The target is the SUEL-type lectin domain of beta-galactosidase 7 from Arabidopsis thaliana.

Target sequence: AHEHNKVELSCHNRPISAVKFASFGNPLGHCGSFAVGTCQGDKDAAKTVAKECVGKLNCTVNVSSDTFGSTLDCGDSPKKLAVELEC

Starting minibinder sequence: SNSIEKRERDGPYAVLMTDPLGKPTEVAIAAFSKAEADRLFDEQRPHFEADVARRAALHAAMQ

Backbone model:
């Protein structure tokens, strides 16, 4: 189950230098102006992704509440992960 | 080159946007349905392209 929840993030031939934004729940907006929506997991998503990815050319993140914390406040709405990286 | 890529598999579906300009930014949105991923791809693409164009123009003005 967890293997099917993974997404690969990459700066291709450069190390990932920082995570500019991350939220798992119902993030809003678009590139350059992402925002947390009405809910998100109760773990710090940006720190979580940074711990896994910063300094690497690519990384794999499990998109789940195990990784990002409970999203019960989202109800039955579809959940998603938005990540903006700096390379 | 600039590229926006959608990857299909048993979820999550990923919308990937990569800007190769000097200090590339990578944007990834993962959704658990293909319909949502398709909608997000179409919704996000023009905003990403505009952001890339804006950064390219600022970079040129600093020359």
């Amino acid at each position: 189950a967890h293997e099917h929840n993974k997404v690969e993030l990459s700066c291709h031939n450069r190390p990932i230098s920082a995570v500019k934004f991350a939220s798992f729940g119902n993030p809003l907006g678009h590139c350059g102006s992402f925002a947390v929506g009405t809910c998100q997991g109760d773990k710090d998503a940006a720190k979580t992704v940074a711990k896994e990815c910063v300094g690497k050319l690519n990384c794999t993140v499990n998109v789940s509440s195990d990784t990002f914390g409970s999203t019960l406040d989202c109800g039955d709405s579809p959940k998603k992960l938005a990540v903006e990286l700096e390379c | 080159s600039n590229s926006i890529e959608k990857r299909e598999r048993d979820g999550p579906y990923a919308v990937l946007m990569t800007d190769p300009l000097g200090k590339p930014t990578e944007v990834a949105i993962a959704a658990f349905s293909k319909a949502e991923a398709d909608r997000l791809f179409d919704e996000q693409r023009p905003h990403f392209e505009a952001d890339v164009a804006r950064r390219a123009a600022l970079h040129a003005a600093m020359q």

Nothing here was measured; all structures and outcomes are computed predictions.

## Arg9 to Val

For Arg9 to Val, the model expects binding to hold. This position in the binder's first strand makes no consistent contact with the target as either residue, which may explain why its charge is dispensable. Elsewhere, binder Thr18 loses its hydrogen bond to target His12. The starting design remains the template, the best design so far and the one to which changes are applied.

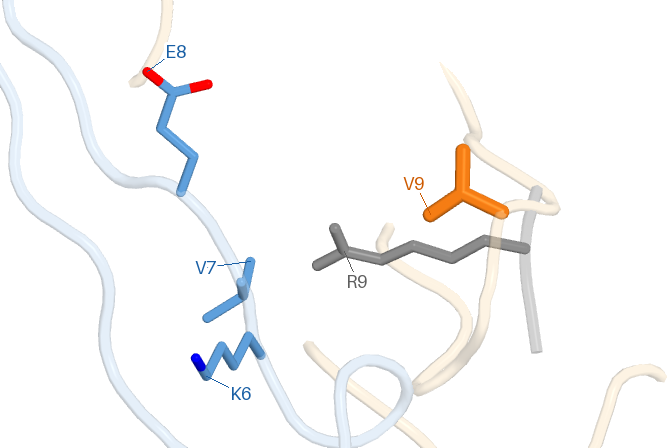
Binder Arg9 (gray) to Val (orange), with target Lys6, Val7 and Glu8 in blue. Here and below, any dashes link polar atoms that lie close in one sampled model; some don't hold up in repeat predictions, and the text doesn't count them.

## His47 to Glu

With His47 changed to Glu, the complex is predicted to form less readily. In the template, this residue of the binder's helix rests against target His30. The variant cannot be placed on the target with confidence, so its contacts are unknown. A carboxylate may be a poor substitute for the ring packing there, and His47 is kept.

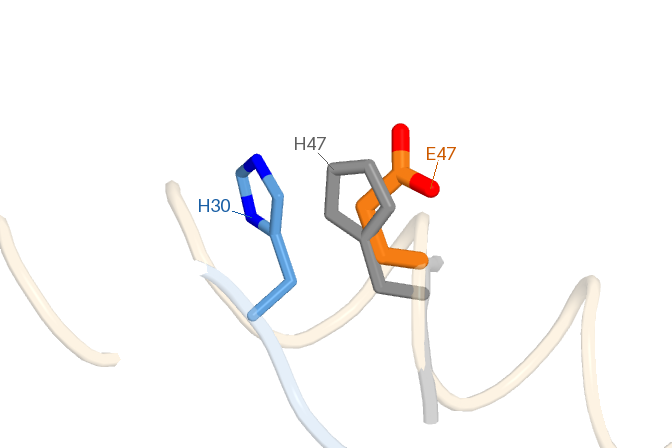
Binder His47 to Glu, with target His30.

## Pro12 to Asn

The Pro12 to Asn variant is predicted to bind about as well as the template. Proline, in the binder's second strand, lies against target Asn5, Lys6 and Val63. Asparagine trades that packing for a hydrogen bond to the Lys6 backbone. Among other shifts, binder Arg9 gains a salt bridge to target Glu8, while binder Phe32 leaves target Asn5 and Val63. Gains and losses appear to cancel, and the template stands.

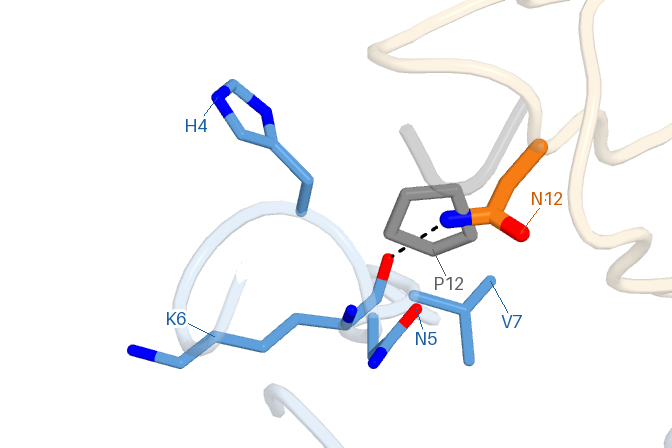
Binder Pro12 to Asn near target His4, Asn5, Lys6 and Val7, with the old binder superposed on the new pose.

## Leu16 to Tyr and Asp51 to Glu

For Leu16 to Tyr together with Asp51 to Glu, the model expects binding to rise. Leu16, in the binder's second strand, only grazes target Glu8, whereas tyrosine meets target Val7 and hydrogen bonds to the Glu8 backbone. In the binder's helix, Asp51 hardly reaches target Cys31, but glutamate, a methylene longer, settles against it.

Added reach plausibly helps at either site, though neither change is tested alone and the credit cannot be divided. Both enter the template.

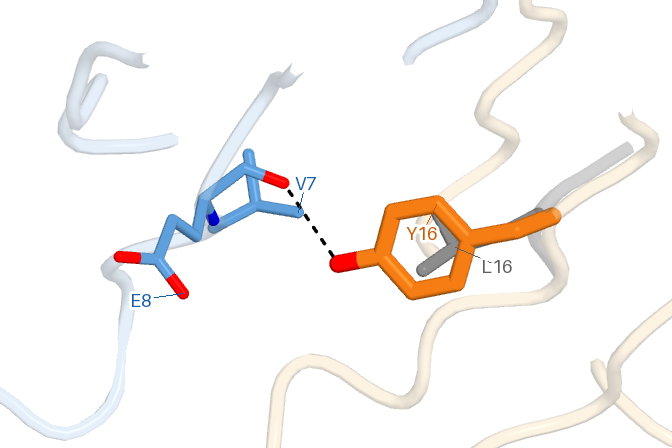
Binder Leu16 to Tyr, with target Val7 and Glu8.

## Phe32 to Met

When Phe32 becomes Met, the modelled complex probably forms less readily. From a binder loop, the phenyl ring contacts target Phe24 and Val63. Methionine keeps Val63 and reaches target Asn5 and Lys79, but gives up Phe24. Binder Tyr16 also loses its hydrogen bond to the target backbone. The cost may lie in the more flexible side chain or in such shifts elsewhere, and the change is not retained.

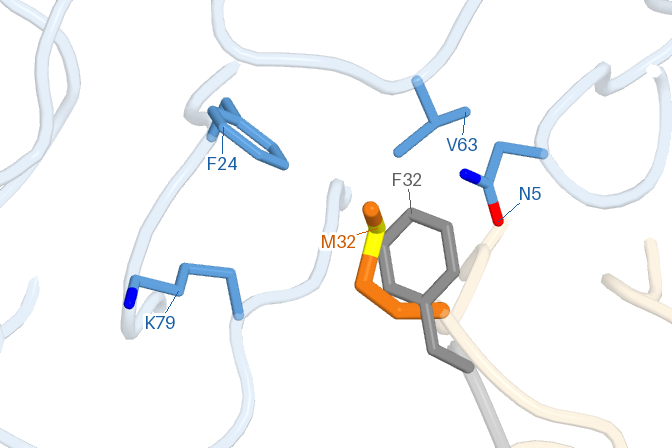
Binder Phe32 to Met, with target Asn5, Phe24, Val63 and Lys79.

## Asp10 to Thr

The Asp10 to Thr variant is expected to bind about equally well. Aspartate in this binder loop only brushes target His4, and threonine is similarly marginal against His4 and Lys6. Farther off, binder Lys23 gains a salt bridge to target Glu86, while binder Phe32 parts from target Phe24 and Val63. Neither side chain at position 10 seems to contribute much, and the template keeps Asp10.

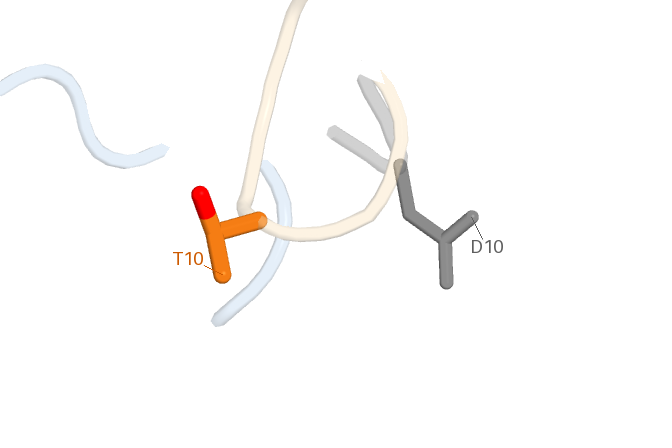
Binder Asp10 to Thr, with the old binder superposed on the new pose and no target residue near enough to draw.

## Glu26 to Tyr

For Glu26 to Tyr, the model expects binding to stay level. This residue of the binder's third strand lies against target Leu85 and shares a main-chain hydrogen bond with it. Tyrosine preserves both interactions and also covers target Leu9 and Ser10. However, the backbone bond from binder Pro24 to target Cys87 disappears, as does the contact of binder Ile29 with target Phe34. These losses may offset the broader packing, and the template is unchanged.

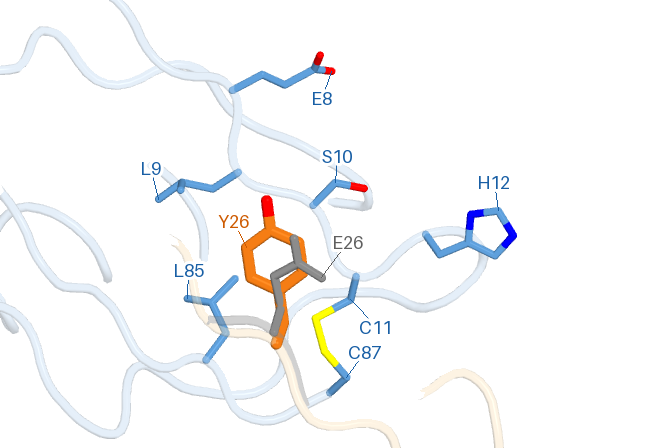
Binder Glu26 to Tyr, with target residues including Leu9, Ser10, Leu85 and Cys87.

## Asp19 to Phe

With Asp19 changed to Phe, the complex is predicted to form far more readily. Aspartate, in the binder's second strand, has no stable partner on the target, whereas phenylalanine lies against target Cys31. Binder Phe48 loses its own contact with that cysteine. Meanwhile, binder Lys23 and Thr25 come against target Glu86, and binder Glu26 against target Cys11.

A likely explanation is that an aromatic ring suits the nonpolar cysteine surface, where a carboxylate would be costly to strip of water. Removing a negative charge may also help in itself. Phe19 joins the template.

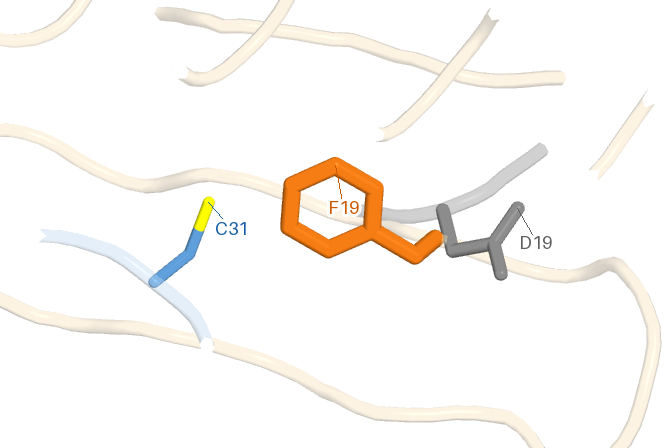
Binder Asp19 to Phe, with target Cys31.

## Pro12 to Met

The Pro12 to Met variant is predicted to bind the target better. In the current template, proline touches target Asn5 and Lys6; methionine keeps Asn5 and exchanges Lys6 for Val63. Binder Thr25 also gains contact with target Leu85. Since asparagine brings no benefit here, albeit on an earlier template, the site seems to prefer a long nonpolar side chain that can reach the valine. Met12 is carried forward.

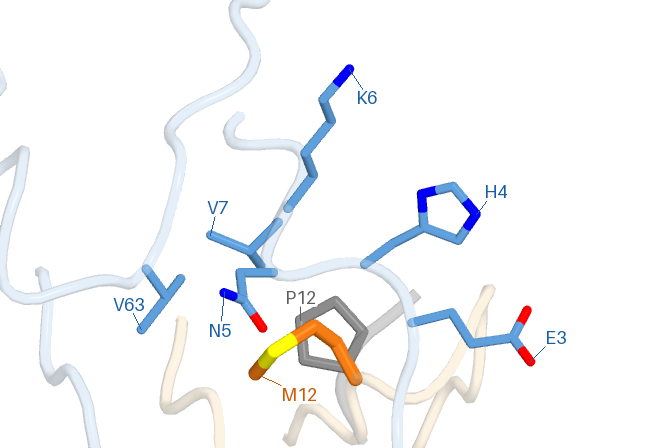
Binder Pro12 to Met, with target residues including Asn5, Lys6 and Val63.

## Ala28 to Gly

For Ala28 to Gly, the model expects little difference in binding. This position in the binder's third strand pairs with target Val83 through a main-chain hydrogen bond, which glycine also makes. The methyl group apparently adds little to an interaction that belongs to the backbone. The template retains alanine.

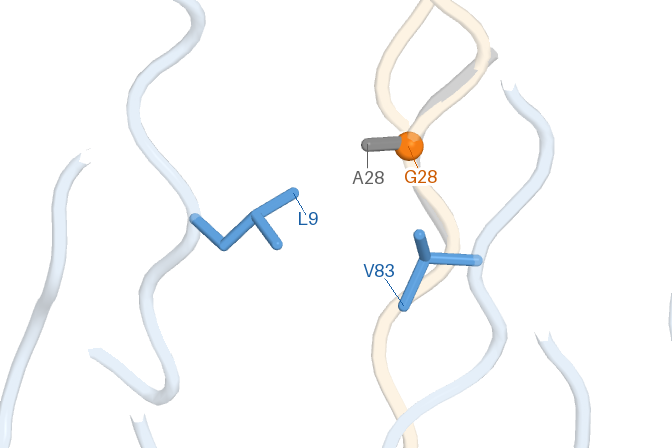
Binder Ala28 to Gly, with target Leu9 and Val83.

## Val27 to Trp

When Val27 becomes Trp, the modelled complex forms less readily. Valine, in the binder's third strand, sits among target Cys31, Phe34 and Glu84. Tryptophan keeps these neighbours and adds target Gly32, but binder Phe19 loses Cys31, and binder Thr25 loses target Leu85 and Glu86. The bulky indole seems to crowd a site that valine already fills, gaining contact at the expense of nearby binder residues. Val27 stays.

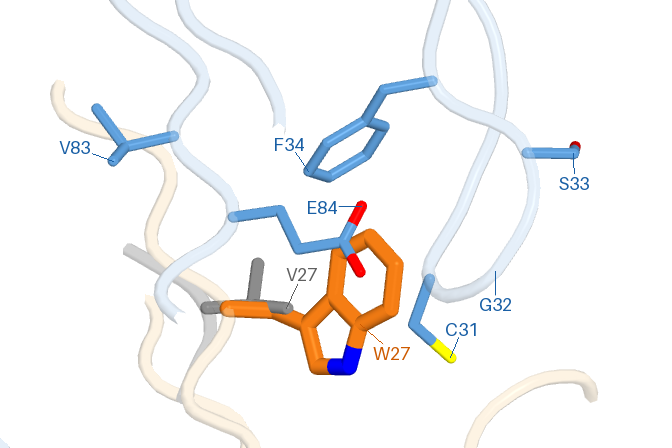
Binder Val27 to Trp, with target residues including Cys31, Gly32, Phe34 and Glu84.

## Ala28 to Val and Phe32 to Asp

The variant combining Ala28 to Val with Phe32 to Asp is expected to bind about as well as the template. Valine maintains the backbone bond to target Val83 and adds packing against target Leu9. Aspartate gives up the ring's contacts with target Phe24, Val63 and Lys79, and only skims Pro78 and Lys79. A gain at one site could mask a loss at the other, or both changes could matter little. Neither is adopted.

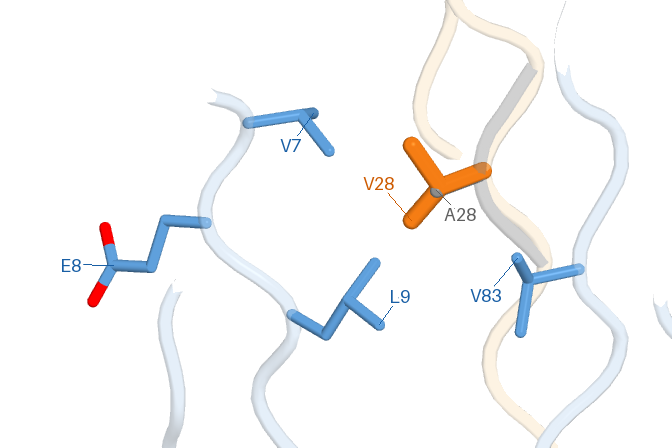
Binder Ala28 to Val, with target Val7, Glu8, Leu9 and Val83.

## Asp10 to Gly

For Asp10 to Gly, the model expects binding to hold steady. Aspartate in this template leans on target His4, while glycine uses its backbone to hydrogen bond with target His4 and Asn5. A more flexible loop may offset the value of those bonds. As with threonine, the position appears tolerant, and the template stays as it is.

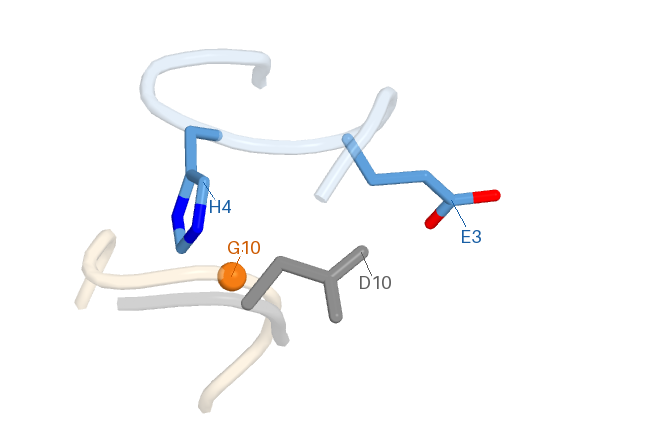
Binder Asp10 to Gly, with target Glu3 and His4.

## Arg39 to Phe

With Arg39 changed to Phe, the complex is predicted to form about as readily. Arginine, on the binder's helix, places its positive charge near that of target Lys80. Phenylalanine removes this pairing but finds no lasting contact of its own. The repulsion may be weak, perhaps because binder Glu36 forms a salt bridge with the same lysine. The change is not kept.

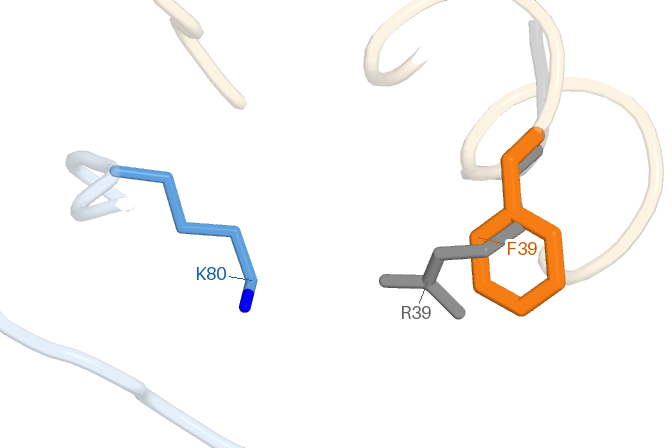
Binder Arg39 to Phe, with target Lys80.

## What the target favors

The best design carries Pro12 to Met, Leu16 to Tyr, Asp19 to Phe and Asp51 to Glu. It is predicted to bind far better than the start, and its interface is modelled with confidence.

Final sequence: SNSIEKRERDGMYAVYMTFPLGKPTEVAIAAFSKAEADRLFDEQRPHFEAEVARRAALHAAMQ

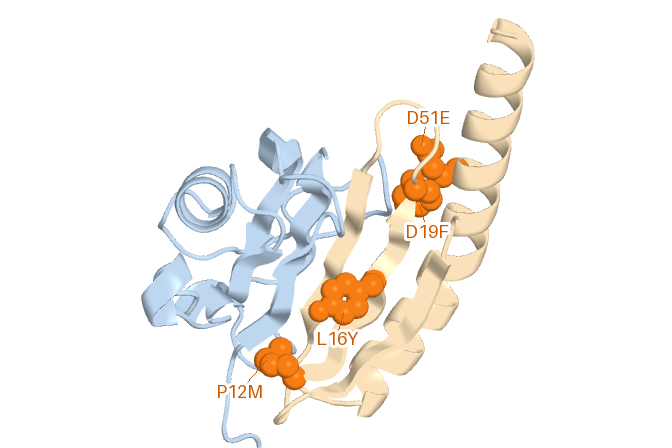
The whole final complex, with the target in pale blue, the binder in pale orange and side chains that differ from the start as orange spheres.

The predictions favor a binder that pairs its backbone with the target's C-terminal stretch: binder Pro24, Glu26, Ala28 and Ala30 hydrogen bond to target Cys87, Leu85, Val83 and Leu81, respectively. Beside this pairing, they favor nonpolar side chains of suitable reach, most clearly an aromatic ring at binder position 19 against target Cys31, and then methionine at position 12 against target Val63. Binder Tyr16 and Glu51 are supported as a pair, reaching the target's Glu8 backbone and Cys31.

They also favor keeping a compact residue at binder position 27, histidine at 47 against target His30 and, less certainly, phenylalanine at 32. The changes to avoid are great bulk at 27, glutamate at 47 and probably methionine at 32. Binder positions 9, 10, 26, 28 and 39 accept the replacements tried without predicted gain, even where these add contacts.